Interface substitutions in a minibinder against a Comamonadaceae DUF1801 protein

The target was a DUF1801 domain-containing protein from Comamonadaceae, with the sequence: MAASKSKVDDFFNDLGLTAPEKHQVAVALRKEIKRQAKAAEERMMYGGVLYYLEESFCGIFSYKTHVTLEFSEGYRFDDKAGVLEGAGKYRRHIKFKQVPDIRDKHAAAYIEQAIKLVNS

The starting design was a helical minibinder of 90 residues: LEELLAKIRGAIAFAEAIKRFDPGVAKSIDDIIEELEDLEEKVLAVKASLGDKSSASKSRRERTLKIVRGQLESLYDKLYEVLEDSIERQ

This is the structural model for those sequences.
Amino acid sequence: MAASKSKVDDFFNDLGLTAPEKHQVAVALRKEIKRQAKAAEERMMYGGVLYYLEESFCGIFSYKTHVTLEFSEGYRFDDKAGVLEGAGKYRRHIKFKQVPDIRDKHAAAYIEQAIKLVNS
Amino acid sequence: LEELLAKIRGAIAFAEAIKRFDPGVAKSIDDIIEELEDLEEKVLAVKASLGDKSSASKSRRERTLKIVRGQLESLYDKLYEVLEDSIERQ
């Protein structure tokens, strides 16, 4: 796989060229996901970057004013900080506009919950 | 491009209908509408750039449209999930 250009790399590169603030957020989220789940596979799906440990457990999506971290089974999470959004039965997400939001909205704790669910 | 714009605009209309059906989900639906409007803006920008025939511009347009189509699929799925959940709660 040497020198293969990946679609995930294109996503981050394009974001870096067009929206530096969102790029910083997306890269920080990517780093935290990889820190917690080194074996996780990245795939471009639905116009975002999805993370798999057999099944998908979260995804990074970029919109005009924010980046979202999406959880397909976020309804099952303990949302002590009250930062999960979404009205549907299953899916929840967290919105991030700037890098400090990652800590302030406790992204690491929600990533951890997502990994625990998919590993069980 | 006109077909994709029509699909995005159709998704916005669908979202507005869900709000009328269940006003309790309006906040979440408004978030989805904002995201759909962002997609519409991207497609309009792609359309406006068609005069640039460079290889680089064509490649960027193709990547943008692929992202937009994927995000649109996800947002439609979210809209259906919200509607189905609203019906189950009624």
């Amino acid at each position: 796989m040497a020198a293969s250009k990946s679609k995930v790399d294109d996503f981050f590169n394009d974001l870096g060229l067009t929206a530096p603030e969102k790029h910083q957020v997306a890269v920080a989220l990517r780093k935290e996901i990889k820190r917690q789940a080194k074996a996780a596979e990245e795939r471009m799906m639905y116009g975002g970057v999805l993370y798999y440990l057999e099944e998908s457990f979260c995804g990074i999506f970029s919109y005009k004013t924010h980046v979202t971290l999406e959880f397909s089974e976020g309804y099952r999470f303990d949302d002590k900080a009250g930062v999960l959004e979404g009205a549907g039965k299953y899916r929840r997400h967290i919105k991030f506009k700037q890098v400090p939001d990652i800590r302030d909205k406790h992204a690491a704790a929600y990533i951890e919950q997502a990994i625990k669910l998919v590993n069980s | 491009l006109e077909e994709l714009l029509a699909k995005i605009r159709g998704a916005i209309a669908f979202a507005e209908a869900i709000k009328r059906f269940d006003p309790g989900v309006a906040k979440s639906i408004d978030d989805i509408i904002e995201e759909l409007e962002d997609l519409e803006e991207k497609v309009l920008a792609v359309k406006a750039s068609l005069g640039d025939k460079s290889s680089a511009s064509k490649s960027r347009r193709e990547r943008t449209l692929k992202i937009v189509r994927g995000q649109l699929e996800s947002l439609y799925d979210k809209l259906y999930e919200v509607l189905e959940d609203s019906i189950e709660r009624q």

The site comprised a helix bearing target K7, D10 and D14, strands bearing target F61, Y63 and E70, and loops that included target Y46, K64 and A87 to R91. The binder's third helix ran across all three regions, while its second helix lay against target Y63, K64, A87 and K95. All structures were computed, and the effect of each substitution was inferred from the predicted interface rather than measured. Each variant was built on and compared with the reference, meaning the best design up to that point. Below, target residues are always labelled as such, and all others belong to the binder.

For K66→E, in the third helix, predicted binding improved greatly relative to the starting design. The lysine had placed a positive charge close to target K7, whereas the glutamate formed a salt bridge with it. E35 also gained a contact with target H66, but the simplest explanation was that a local repulsion had become an attraction. This variant became the reference.

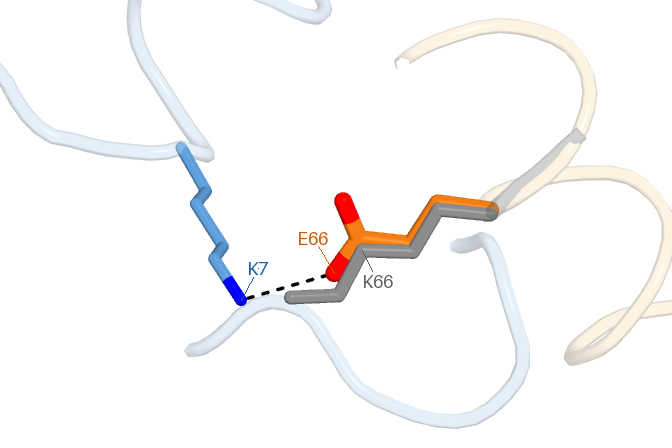
K66→E beside target K7, with the old side chain in gray, the new one in orange and the target in blue. Dashes in these pictures mark polar contacts in a single prediction; only those that persist from model to model count as bonds in the text.

With L39→A and S74→K installed, the binder was predicted to be about equivalent to the reference. In the second helix, alanine gave up a marginal contact with target Y63. In the third, the serine had only grazed target Y46 and R91, while lysine lay against target Y46 and F61, hydrogen-bonded to target Y63 and paired with target E70. These gains may have been offset by the cost of partly burying a charge, or by the loss of contacts from E35 to target H66 and from Q71 to target G47. Neither substitution was kept.

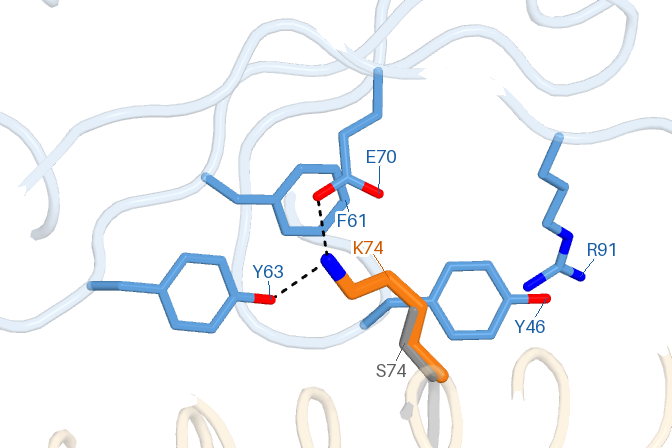
S74→K among target Y46, F61, Y63, E70 and R91.

Carrying R63→Y, the binder was expected to bind much like the reference. The arginine, in the third helix, had rested on target D10 and formed a salt bridge with target D14. Tyrosine lay against both aspartates, and R60 took up a salt bridge with target D14, so the charge pairing moved by one helical turn. The reference was retained.

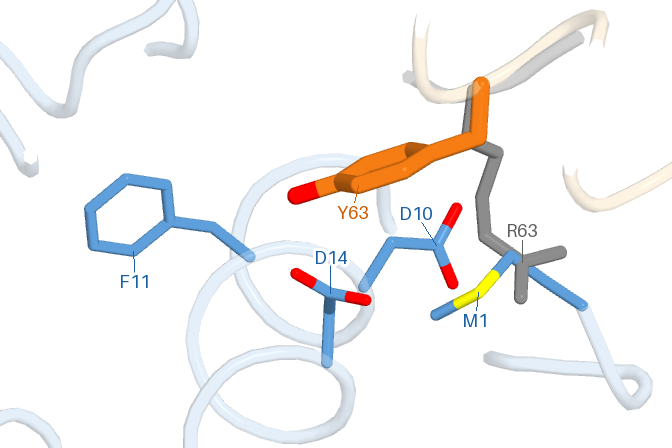
R63→Y near target M1, D10, F11 and D14.

For E66→D with D85→G, predicted binding deteriorated, and the pair was discarded. Aspartate kept the negative charge but, being one methylene shorter, no longer held target K7. Glycine, late in the third helix, removed the contact with target K89 and may also have loosened the helix. The salt bridge from D77 to target R91 disappeared as well. Either substitution could have accounted for the decline.

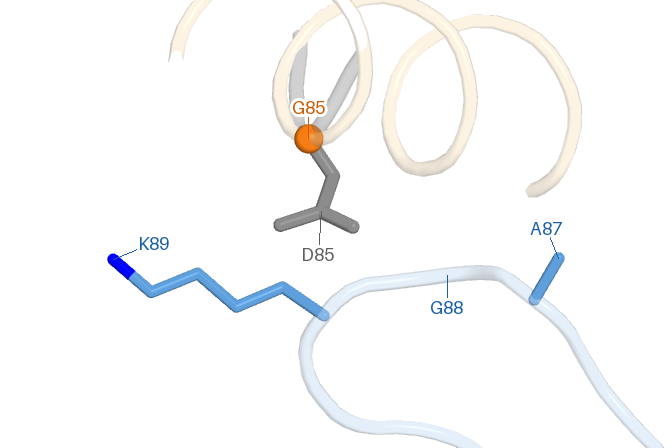
D85→G beside target A87, G88 and K89.

With E35→N and K42→L in the second helix, the model gave an inferior binder. Asparagine stayed against target Y63 but lost the glutamate's packing and hydrogen bond with target H66. Leucine lost the lysine's faint contact with target S62, and E41 ceased to pack against target K64. The cost could not be assigned to one position, and both substitutions were dropped.

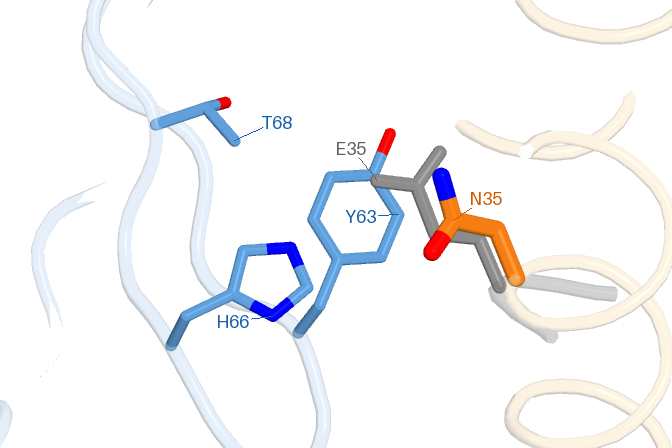
E35→N with target Y63, H66 and T68.

Carrying S74→F and D77→L, the binder was predicted to bind better than the reference. Where the serine had scarcely reached the surface, phenylalanine packed against target Y46, F61, E70 and R91. One turn along the third helix, leucine exchanged the aspartate's salt bridge with target R91 for contact with target Y46, and K78 now lay against target R91. Covering this aromatic patch with nonpolar side chains probably outweighed the lost ion pair. The two substitutions were carried forward together in the new reference.

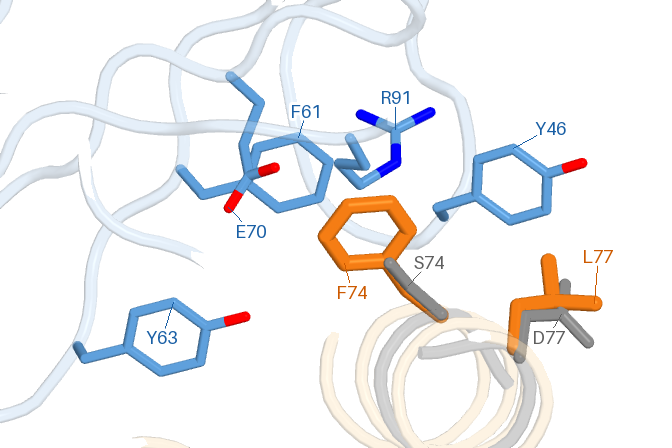
S74→F and D77→L among target Y46, F61, Y63, E70 and R91.

For F74→V with K78→Q, predicted binding deteriorated sharply. Of the phenylalanine's partners, valine retained only target Y46, and L77 lost its own contact with that ring. Glutamine reduced the lysine's salt bridge with target E70 to a hydrogen bond and no longer lay against target R91. Weakening both packing and charge pairing at the centre of the interface probably explained the size of the decline. The variant was rejected.

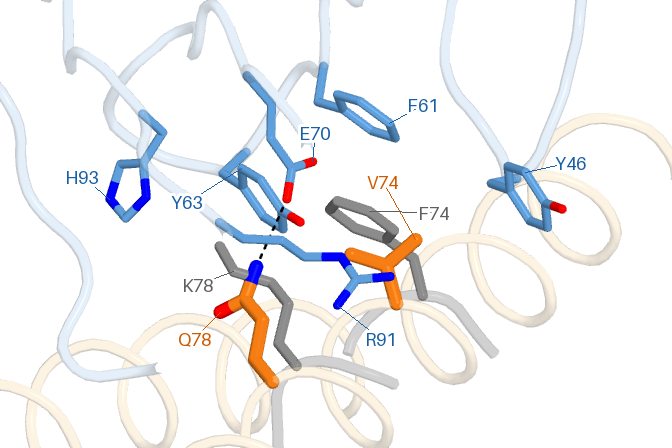
F74→V and K78→Q among target Y46, F61, Y63, E70, R91 and H93.

With R63→Y installed on the reference that now contained F74 and L77, the prediction was again for an equivalent binder. Tyrosine replaced the salt bridge to target D14 with packing against target D10 and D14, this time without a new contact from R60. The ring's contacts therefore seemed to be worth about as much as the arginine's. The reference stood.

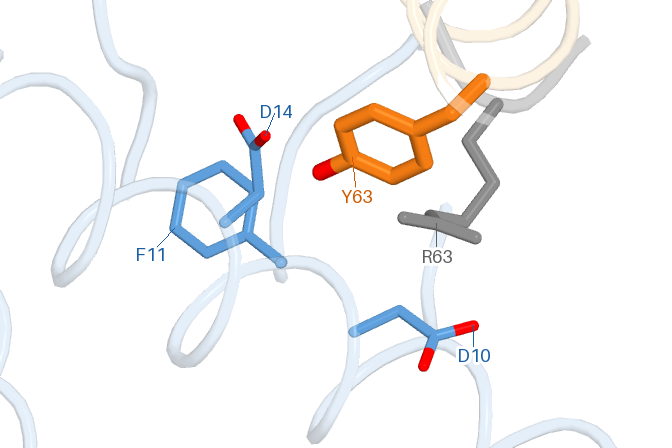
R63→Y beside target D10, F11 and D14.

Carrying E73→D and K78→A, the binder was expected to bind worse than the reference. Both substitutions shortened side chains on the third helix. Aspartate only brushed target Y46, on which the glutamate had rested, and alanine reached neither target E70 nor target R91. A new salt bridge from E81 to target R91 apparently did not make up for the lost reach, and the pair was set aside.

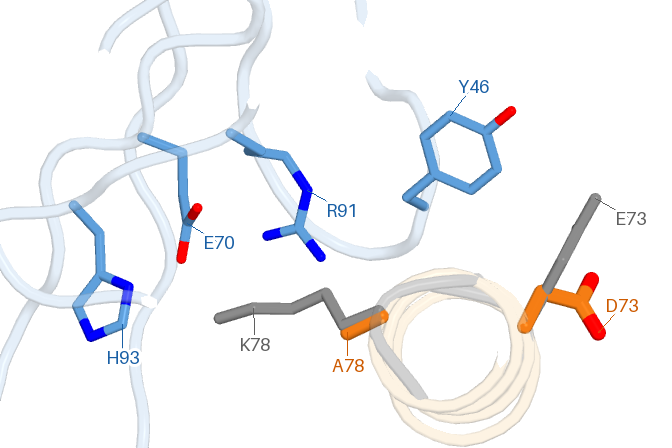
K78→A and E73→D with target Y46, E70, R91 and H93.

For E41→G with R63→Y, predicted binding was essentially unchanged. Glycine removed both the packing and the salt bridge that E41 had made from the second helix to target K64. The tyrosine again lay on target D10 and D14, and L75 gained contact with target Y63. The result suggested that E41 was dispensable in this setting, but the variant was not adopted.

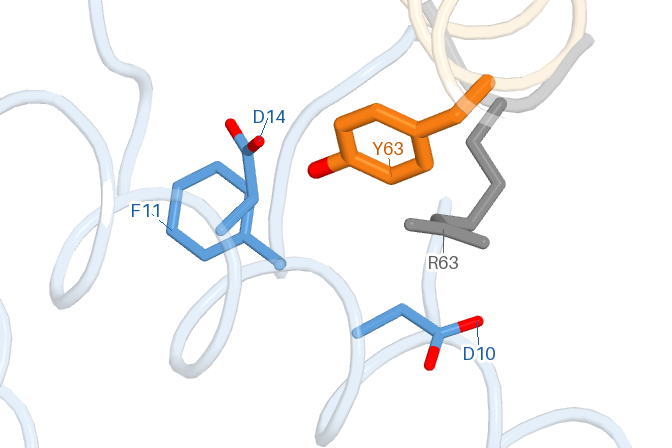
R63→Y with target D10, F11 and D14.

With K42→Q installed, the modelled binder was on a par with the reference, which remained in place. The lysine had only skimmed target S62, and glutamine made no persistent contact, as would fit a position at the margin of the interface.

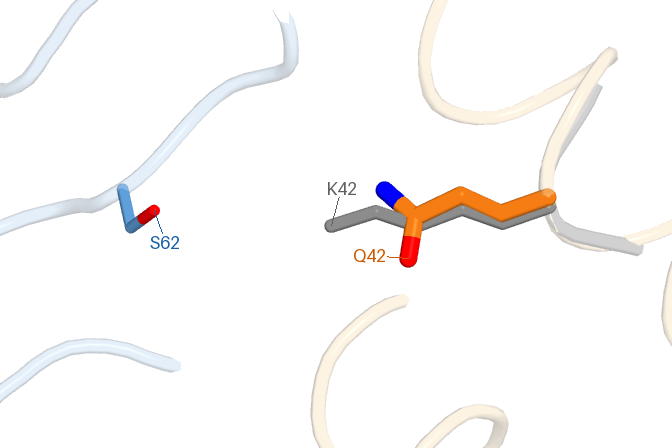
K42→Q near target S62.

Carrying E35→A and K78→L, the binder was predicted to bind like the reference. Alanine still touched target Y63 but lost target H66. Leucine gave up the salt bridge with target E70 yet, unlike glutamine or alanine at position 78, preserved the packing against target R91. This hinted that the lysine's hydrocarbon stem supplied much of its value. Neither substitution was carried forward.

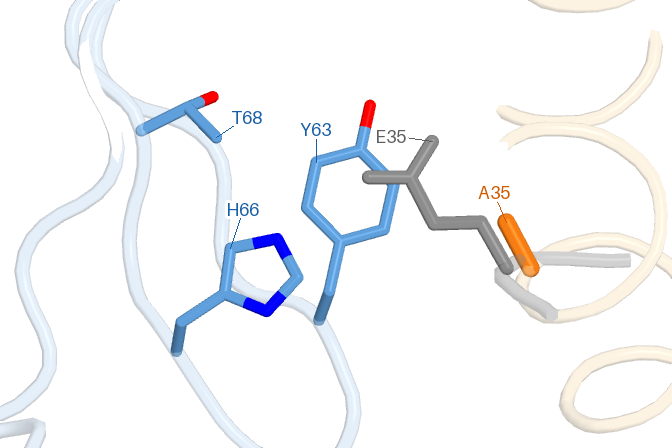
E35→A with target Y63, H66 and T68.

For E35→D with R63→F, computed binding stayed about the same, as did the reference. Aspartate kept the contact with target Y63 but not those with target H66. Phenylalanine lost the arginine's salt bridge and lay against target D10, D14 and M44, and I67 also reached that methionine. Position 63 thus appeared to accept an aromatic ring with or without a hydroxyl group.

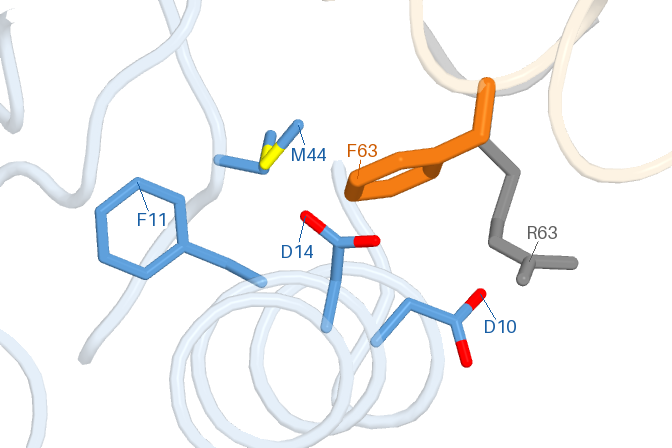
R63→F among target D10, F11, D14 and M44.

With K78→D installed, the binder was predicted to be inferior. Aspartate formed a salt bridge with target R91, but lost the lysine's packing on that residue and its pairing with target E70. Added contacts from E81 to target K89 and Y90 did not compensate. A short acidic side chain probably filled this space poorly while bringing a like charge toward target E70, and the lysine was retained.

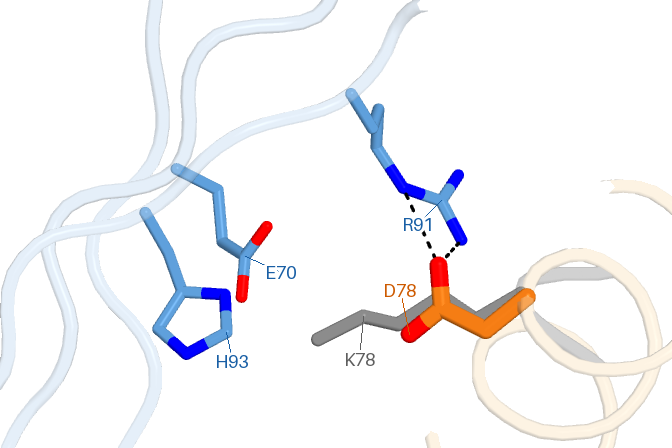
K78→D beside target E70, R91 and H93.

Carrying L75→M, the binder was expected to bind about as well as the reference. Methionine extended from the third helix to rest on target Y63, which leucine had only grazed. Meanwhile E35 lost its hold on target H66, and D38 its hydrogen bond to the backbone of target K64. The gain and losses may have cancelled, and the substitution was not kept.

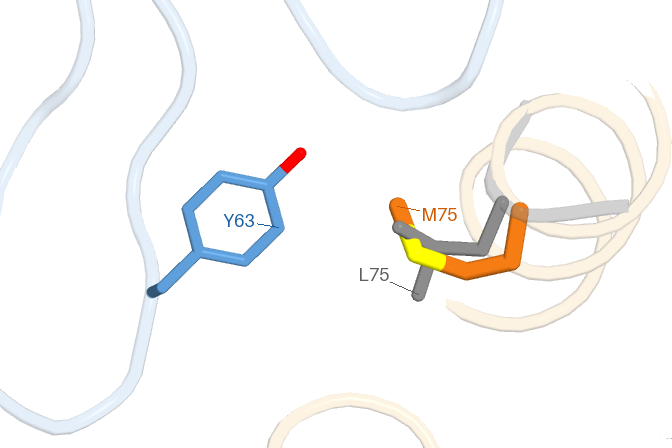
L75→M next to target Y63.

For E35→I with R63→Y, predicted binding improved, and the variant became the reference. Isoleucine gave up the contacts with target H66 and set a branched nonpolar side chain against target Y63. The binder's new tyrosine lay on target D10 and D14, and D38 exchanged its hydrogen bond to the backbone of target K64 for a salt bridge with the side chain. Because R63→Y alone had been neutral on the same reference, the gain seemed to require the isoleucine, by itself or in combination. It may have covered the target ring better than alanine or the polar residues had, although the contacts alone did not establish this.

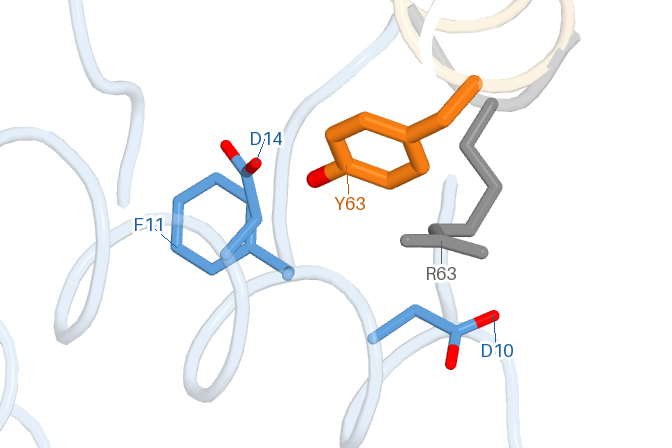
R63→Y alongside target D10, F11 and D14.

With F74→Y and D85→Q installed, the model gave an equivalent binder. Tyrosine kept all the phenylalanine's partners and added a hydrogen bond to target E70, while glutamine lay on target G88 and K89 as the aspartate had. K78 lost its packing against target R91, but E81 gained both packing and a salt bridge there. The extra hydrogen bond brought no evident benefit in this pairing, and neither substitution was adopted.

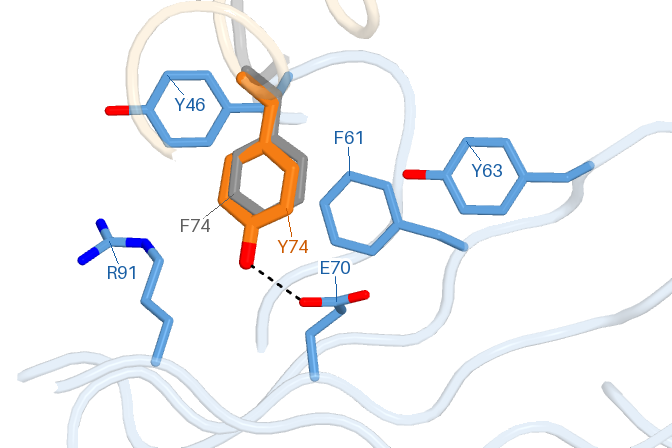
F74→Y among target Y46, F61, Y63, E70 and R91.

The best design overall combined E35→I, R63→Y, K66→E, S74→F and D77→L. Its interface was modelled with confidence, and it was predicted to bind far better than the starting design.

Its sequence was: LEELLAKIRGAIAFAEAIKRFDPGVAKSIDDIIEILEDLEEKVLAVKASLGDKSSASKSRREYTLEIVRGQLEFLYLKLYEVLEDSIERQ

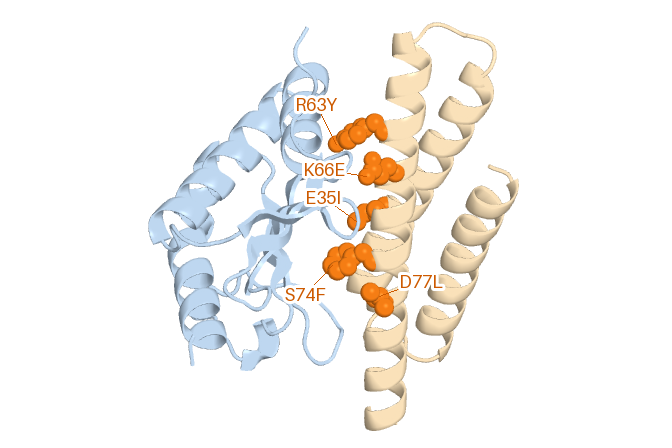
The final complex, with the target in pale blue, the binder in pale orange and the side chains that differ from the starting design as orange spheres.

Taken together, the predictions favored a third helix with a nonpolar centre flanked by complementary charges. The clearest preference was for glutamate at position 66, acidic and long enough to reach target K7. Over target Y46 and F61, they favored an aromatic residue at position 74, either phenylalanine or tyrosine, together with leucine at 77. Position 78 appeared to need a substantial aliphatic portion, which lysine supplied while also pairing with target E70. On the second helix, isoleucine at 35 was favored against target Y63, in the company of tyrosine at binder position 63. The best design also retained hydrogen bonds from Q71 to the backbone of target Y46 and S62, and contacts from E81, V82, D85 and E88 to the target loop spanning A87 to R91, although of these only position 85 was varied.

The predictions tolerated arginine or an aromatic ring at position 63, glycine at 41, glutamine at 42 and methionine at 75. They disfavored a positive charge facing target K7 and an aspartate facing target E70. On the evidence of paired substitutions, they also disfavored trimming the side chains at positions 66, 73, 74, 78 and 85 until these fell short of their partners on the target.